A phenylalanine sits on a helix near the start of the target, a helix-turn-helix domain protein, offering a flat, greasy ring among charged neighbours. This run tried substitutions in a 91-residue minibinder set against that surface. A prediction model produced every structure and binding outcome here, and none was measured.

Target: MSSLSERIQFALDLRGMKQVDLAKRLNLSRSAISQIMAGKTKSFSAENALRMAKCLDINPYWLILGEGKPEFNSAGTPTPEAAEAASLIDQMPNQQRKMTLNIITQIMKPLDDV

Starting binder: SDHATMARLARNLKRRYPGDPEREFRAALRQARILFNEPFSPALEARVGVNFLRAFGIDAWREGDSVRVAGEDRPLTSASEVIAAVERHRR

Modelled complex:
């Protein structure tokens, strides 16, 4: 299970932000951000956590609780078949991956709808 | 999707650690653990290693818990070997 500080750093990396940028946007001192990142957040309020999630454009339930996914509107959970197919494709060299996708694409071509 | 998220992370990590593939890879592994909500494992490391090598234009794929590279007979089984493959390929 990830910690709050690990999730904050994940979100910073996801958005290409530095801790100092986050601090500026939240009107927090560098020492306040440093304490949060060190896990010394005894007084870290729910309001600050929600403002942080909004600033980082991430799911606040994921940030605060570690539940769900970090981004809203990400692709849904893949079906077991989709997850297995992705794993198999990742085990292929580049040429085989491309051929496999071409085959899948040919199967998926819509029938003539006229 | 998790792939789109990983791609964005990879781009930003490369910007954060320019010219430092070891720090870049170590960061990518930490972030993959968080994104996929999985423990550190050889399987996760190999999965991240393949994505890392592919981002450098190296044709790589996963074989169980190890990483294969086109044109190399031996699989890569550690982070150090993945990083070394990047260094070899850049020459």
């Amino acid at each position: 299970m990830s910690s709050l500080s690990e999730r904050i750093q994940f979100a910073l990396d996801l958005r290409g932000m530095k801790q100092v940028d986050l601090a500026k946007r939240l009107n927090l001192s560098r020492s306040a951000i440093s304490q949060i990142m060190a896990g010394k957040t005894k007084s870290f309020s729910a309001e600050n956590a929600l403002r942080m999630a909004k600033c980082l454009d991430i799911n606040p339930y994921w940030l605060i609780l570690g539940e769900g996914k970090p981004e809203f509107n990400s692709a849904g959970t893949p079906t077991p078949e989709a997850a297995e197919a992705a794993s198999l494709i990742d085990q292929m060299p580049n040429q085989q991956r491309k051929m496999t996708l071409n085959i899948i694409t040919q199967i998926m071509k819509p029938l003539d709808d006229v | 999707s998790d792939h789109a998220t990983m791609a964005r992370l990879a781009r930003n990590l490369k910007r954060r650690y320019p010219g430092d593939p070891e720090r870049e890879f170590r960061a990518a592994l930490r972030q993959a653990r968080i994104l996929f909500n999985e423990p550190f494992s050889p399987a996760l490391e190999a999965r991240v290693g393949v994505n890392f090598l592919r981002a450098f234009g190296i044709d790589a794929w996963r074989e169980g818990d190890s990483v294969r590279v086109a044109g190399e007979d031996r699989p890569l089984t550690s982070a150090s070997e993945v990083i070394a493959a990047v260094e070899r390929h850049r020459r």

In the starting model, binder Leu9, Gln31, Ile34 and Leu35 surrounded that ring, target Phe10. Nearby, binder Arg16 formed a salt bridge with target Asp13, Arg33 with Glu6, and Asp2 with Lys69. Binder Arg54, Asp59 and Trp61 reached a second patch near the target's C-terminus. Each round was compared with the baseline, the best design up to that point.

## Round 1: Asn12

Changing binder Asn12 to Met gave a binder predicted to be looser than the baseline. From helix 1, the asparagine had hydrogen-bonded to the backbone of target Asp13 and Leu14 and rested against Gly16. Methionine has no amide to make those bonds, which may be why the model could not place the variant reliably.

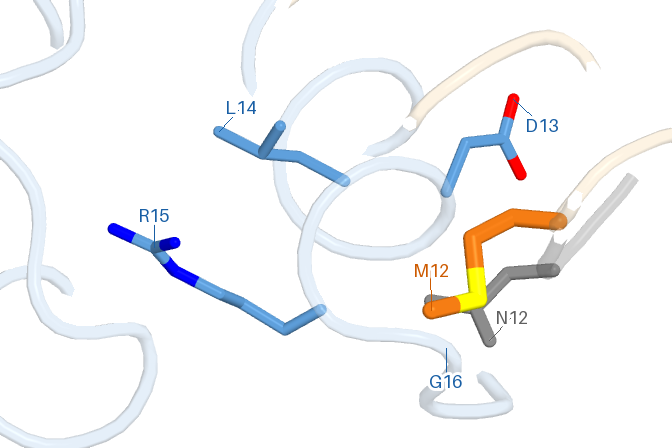
Asn12 to Met near target Asp13, Leu14 and Gly16, with the old side chain gray, the new one orange and target residues blue. Only one of the repeated predictions is pictured each time, with dashes for its possible hydrogen bonds; the discussion ignores those that don't recur across predictions.

## Round 2: Leu9, Asn12 and Gln31

With Leu9 to Phe, Asn12 to Val and Gln31 to Val, predicted binding strength fell far below the baseline. Leu9 had nestled against target Phe10, Asp13 and Leu14, while Gln31, on helix 2, had hydrogen-bonded to Asp13. Valine side chains cannot replace the hydrogen bonds of either amide, and phenylalanine needs more room than leucine. No dependable pose emerged, and the blame could not be divided.

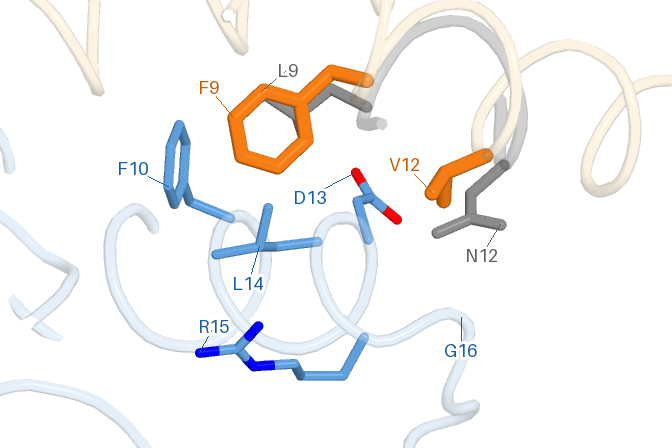
Leu9 to Phe and Asn12 to Val, laid onto the earlier pose beside target Phe10, Asp13 and Leu14.

## Round 3: Arg16, Ile34 and Asp59

All told, the variant with Arg16 to Tyr, Ile34 to Trp and Asp59 to Trp was modelled to bind much more weakly. Tyrosine gave up the charge that had paired with target Asp13. Bulky tryptophans replaced an isoleucine fitted among target Ser2, Glu6, Phe10 and Trp62, and a loop aspartate bonded to the backbone of target Asn94. Any of these could have left the docking as uncertain as it was.

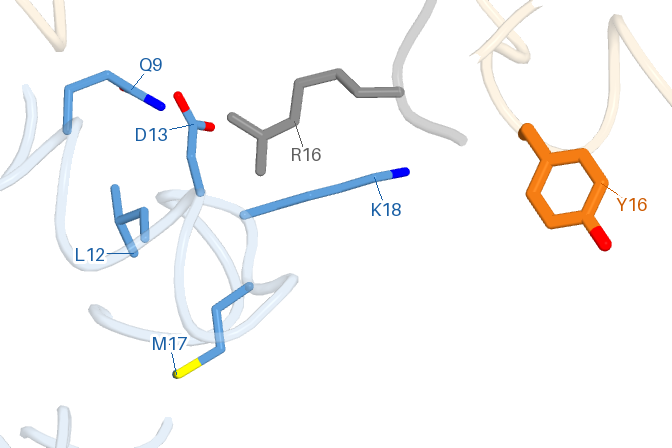
Arg16 to Tyr, laid onto the earlier pose near target Gln9 and Asp13.

## Round 4: His3

His3 to Asn left the binder likely on par with the baseline in the prediction. Neither side chain at this helix 1 position kept steady contact with the target. Binder Trp61 slipped off target Gln91 at no apparent cost, and the starting design stayed the baseline.

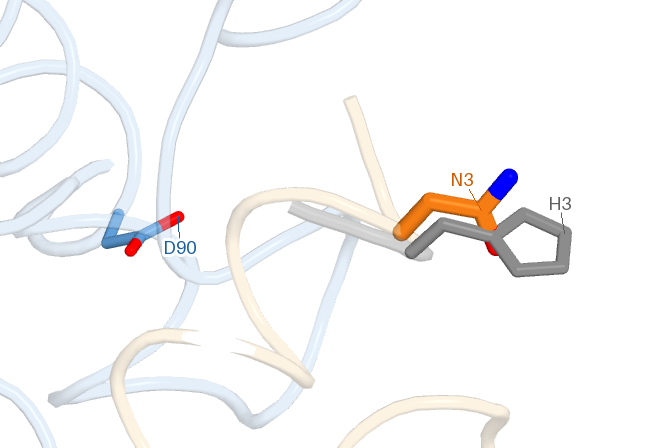
His3 to Asn, shown with target Asp90.

## Round 5: Ser1, Leu35 and Ala60

Computed binding strength for Ser1 to Met, Leu35 to Gln and Ala60 to Leu was far lower than for the baseline. Ser1 and Ala60 had only grazed the target, whereas Leu35 had lain against target Phe10 and Pro70. A polar amide on that nonpolar patch is a plausible reason the model found no convincing pose, though it was not tested alone.

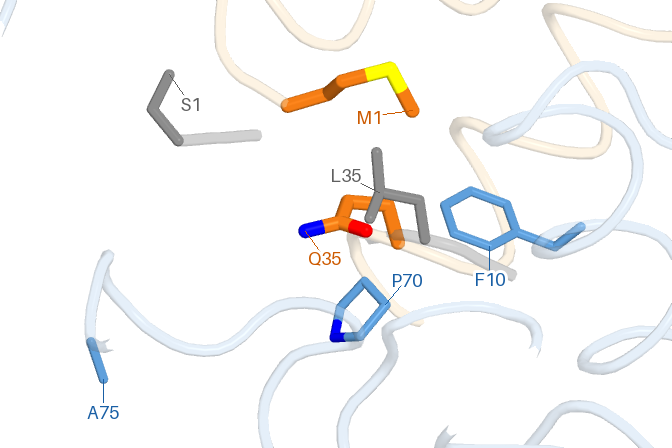
Leu35 to Gln and Ser1 to Met, with target Phe10, Pro70 and Ala75.

## Round 6: Asn12, Arg16 and Arg33

Together, Asn12 to Asp, Arg16 to His and Arg33 to Lys were predicted to bind much more weakly, with no trustworthy pose. These swaps look mild, but aspartate cannot donate hydrogen bonds as asparagine does, and it brings a negative charge near target Asp13. Histidine is shorter than arginine and mostly neutral, so it probably made a poor partner for that same aspartate. Lysine at least kept the charge that had attracted target Glu6.

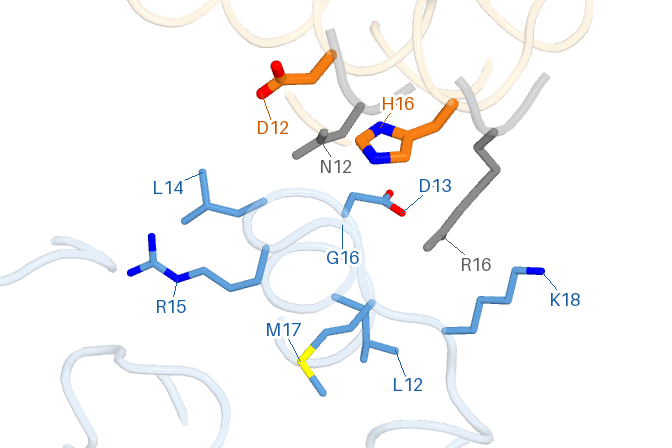
Asn12 to Asp and Arg16 to His, laid onto the earlier pose near target Asp13 and Leu14.

## Round 7: His3, Leu35 and His89

His3 to Asp, Leu35 to Tyr and His89 to Arg produced a binder predicted to be tighter than the baseline. Tyr35 kept leucine's contacts with target Phe10 and Pro70 and extended to Lys69. Its broad ring may explain the gain, since positions 3 and 89 made no lasting contact before or after, but the substitutions were not separated.

Elsewhere, binder Met6 picked up target Phe10, Leu9 lost target Leu14, and Arg54 lost its bond to the backbone of target Asp90. All three substitutions were carried forward.

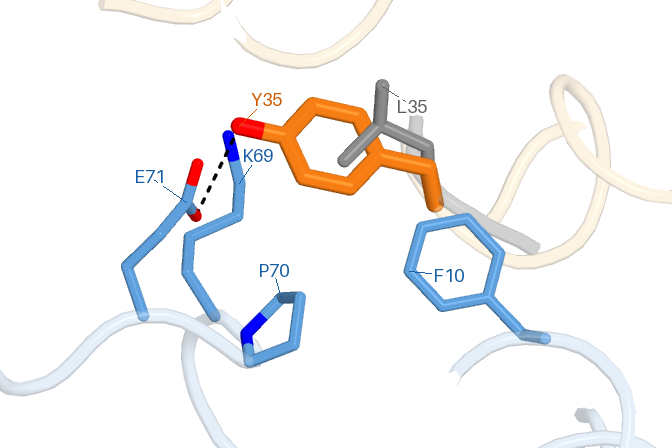
Leu35 to Tyr among target Phe10, Lys69, Pro70 and Glu71.

## Round 8: Gln31, Arg33 and Glu87

Modelled binding strength for Gln31 to Tyr, Arg33 to Met and Glu87 to Arg was higher than for the baseline. Like glutamine, Tyr31 touched target Phe10 and hydrogen-bonded to Asp13, but it also packed against Asp13. A ring tipped with a hydroxyl seems well suited to this boundary between greasy and charged surface.

Met33 abandoned the salt bridge to target Glu6, which binder Arg30 took over, while position 87 stayed clear of the target. Binder Leu9 regained target Leu14, as Met6 left Phe10 and Asn12 left Gly16. The trio shared the credit and entered the baseline.

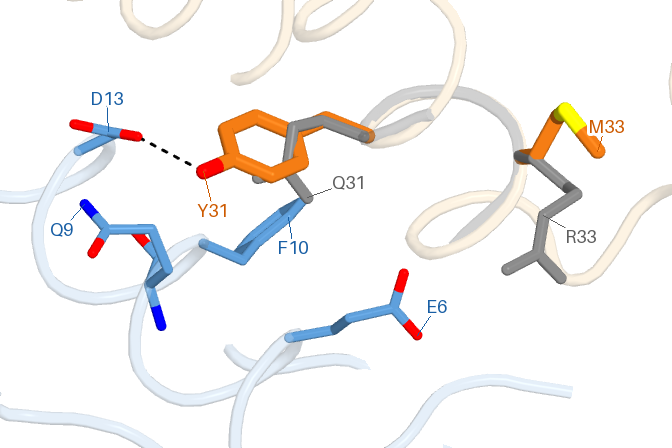
Gln31 to Tyr and Arg33 to Met near target Glu6, Phe10 and Asp13, with the old binder laid onto the new pose.

## Round 9: Tyr35

On the whole, the Tyr35 to Gly variant was expected to bind far more weakly. By now the tyrosine spanned target Phe10, Lys69, Pro70 and Glu71, with a hydrogen bond to Glu71. Glycine removed the entire side chain and also tends to destabilize helices. Either effect could explain why the model no longer settled on a pose.

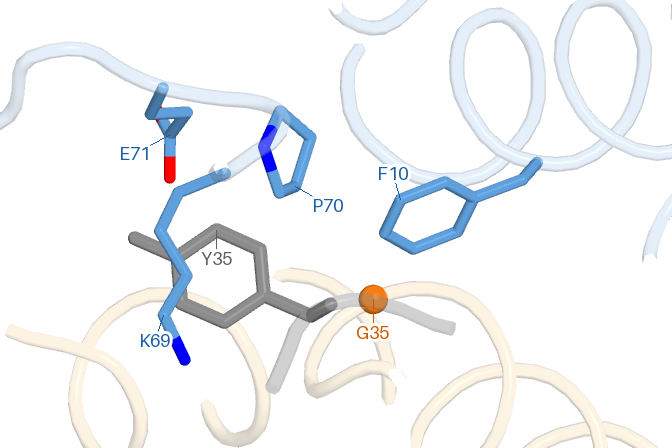
Tyr35 to Gly beside target Phe10, Lys69, Pro70 and Glu71.

## Round 10: Glu63

Glu63 to Leu gave a binder predicted to match the baseline. This position on strand 1 had no consistent contact with the target in either form, so trading charge for grease apparently mattered little. The substitution was not kept.

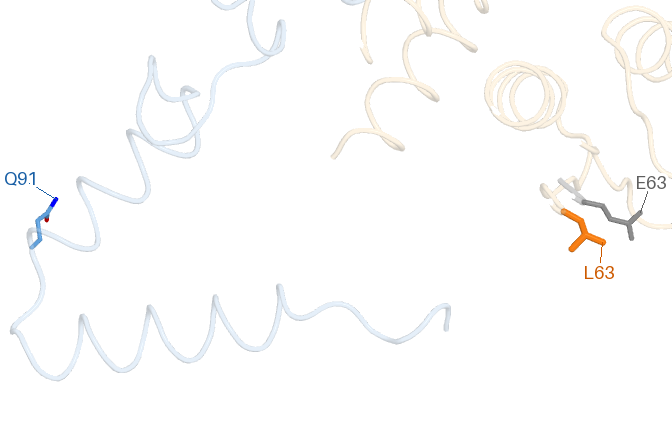
Glu63 to Leu, shown with target Gln91.

## Round 11: Arg30

Predicted binding strength for Arg30 to Pro was lower than for the baseline. The salt bridge to target Glu6 disappeared, and proline, which can also distort a helix, offered no contact in return. Binder Thr5 gained a contact with target Leu14, but that evidently did not compensate.

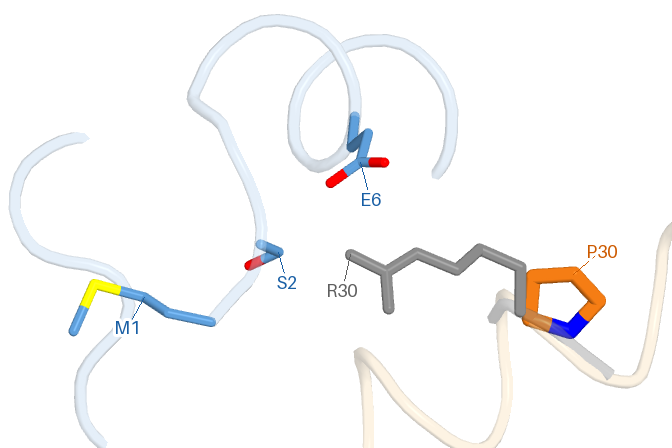
Arg30 to Pro near target Met1, Ser2 and Glu6.

## Round 12: Trp61

Overall, the Trp61 to Thr variant was computed to bind more strongly, and it became the baseline. The tryptophan had already lost its starting hold on the target, and threonine made no steady contact either, so the contacts do not explain the gain. Threonine's general liking for strands may have helped the binder's own fold.

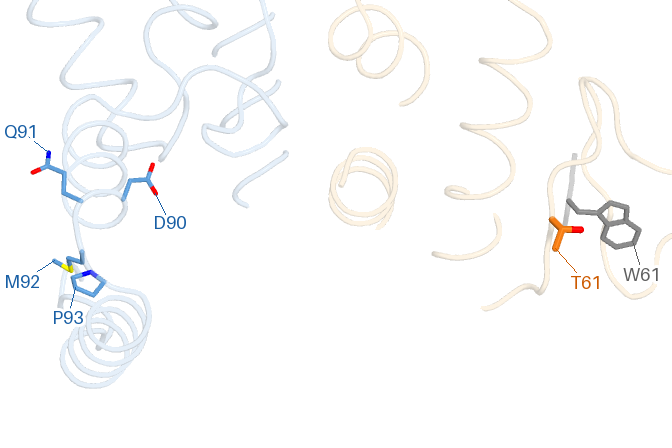
Trp61 to Thr, shown with target Asp90, Gln91, Met92 and Pro93.

## Round 13: Phe36, Ala85 and Arg90

Phe36 to Gln, Ala85 to Leu and Arg90 to Ala gave a binder predicted to be far looser than the baseline. None of these binder residues, in helix 2, helix 4 and the tail respectively, had held a steady contact with the target. The complex nevertheless became uncertain, which suggests an indirect effect.

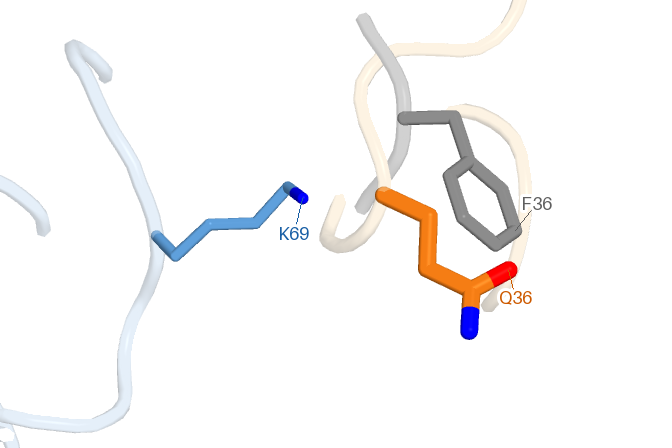
Phe36 to Gln, laid onto the earlier pose with target Lys69.

## Round 14: Leu13, Arg16 and Tyr31

Expected binding strength for Leu13 to Lys, Arg16 to Gln and Tyr31 to Asp dropped far below the baseline. All three original residues had pressed against target Asp13, and Tyr31 had also bonded to the backbone of target Gln9. The variant removed the salt bridge partner and the ring, and put a negative charge beside Asp13. The new lysine did not make up for this, and no reliable pose remained.

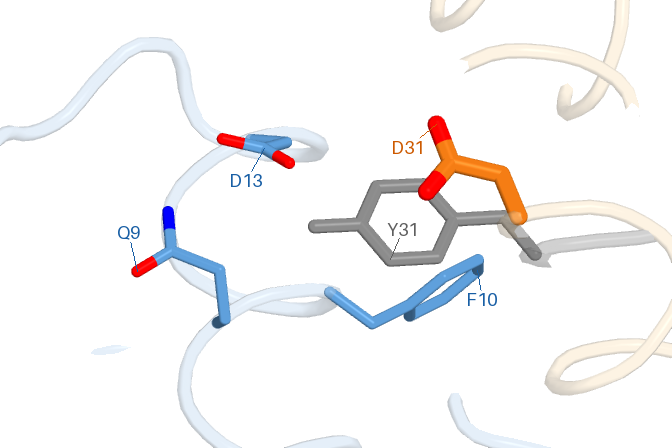
Tyr31 to Asp beside target Gln9, Phe10 and Asp13.

## Round 15: Phe36

Phe36 to Gln on its own was predicted to bind much more weakly, again without a credible pose. This substitution was therefore enough to reproduce the loss in round 13. With no steady target contact to lose, Phe36 may have mattered by supporting the binder's fold next to Tyr35.

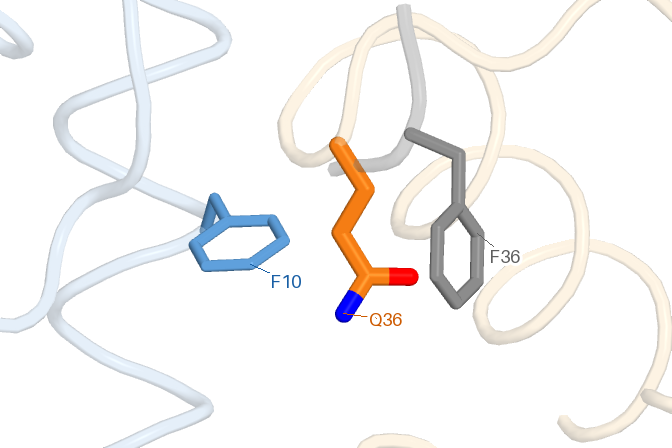
Phe36 to Gln, laid onto the earlier pose with target Phe10.

## Round 16: Leu9

Leu9 to Tyr gave a binder modelled as far looser than the baseline. Leucine had fitted against target Phe10, Asp13 and Leu14, but tyrosine kept only Phe10. Binder Thr5 also stopped packing against target Glu71, and Ile34 against Glu6. The larger ring probably wedged the surfaces apart, in keeping with the loss when phenylalanine was among the changes in round 2.

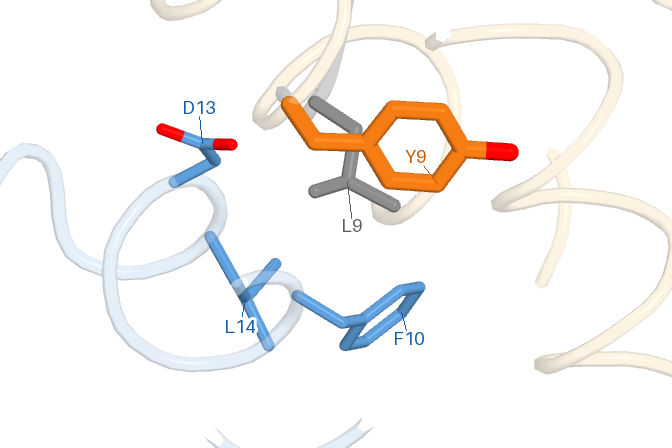
Leu9 to Tyr near target Phe10, Asp13 and Leu14, with the old binder laid onto the new pose.

## What the target wants

The best design came from round 12 and carried His3 to Asp, Gln31 to Tyr, Arg33 to Met, Leu35 to Tyr, Trp61 to Thr, Glu87 to Arg and His89 to Arg. It was predicted to bind far better than the start, through a confidently modelled interface on binder helices 1 and 2.

Final binder: SDDATMARLARNLKRRYPGDPEREFRAALRYAMIYFNEPFSPALEARVGVNFLRAFGIDATREGDSVRVAGEDRPLTSASEVIAAVRRRRR

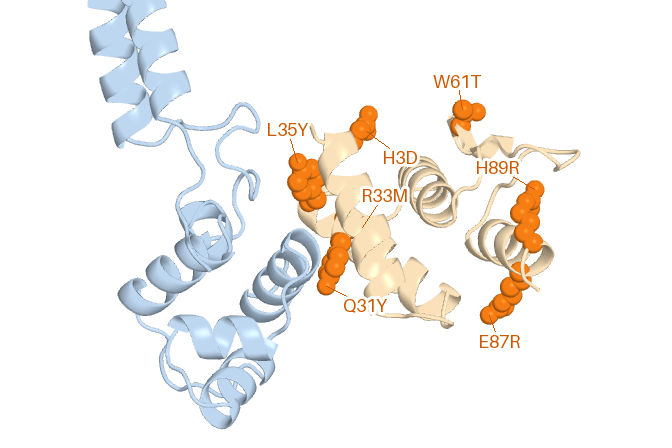
The final complex, with the target pale blue, the binder pale orange and side chains that differ from the start as orange spheres.

The predictions favor covering target Phe10 with a compact leucine at binder position 9 and tyrosines at 31 and 35, whose hydroxyls can reach target Asp13 and Glu71. They favor keeping Asn12 against the target's backbone, and arginines at 16 and 30 opposite target Asp13 and Glu6. Binder Asp2, Thr5, Leu13 and Ile34 filled out the interface, though none was tested alone.

The predictions disfavor aromatic rings at position 9, replacing the amide at 12, proline at 30 and glycine at 35. Less certainly, they argue against acidic residues near target Asp13. They also favor leaving binder Phe36 in place, even though it made no steady contact with the target.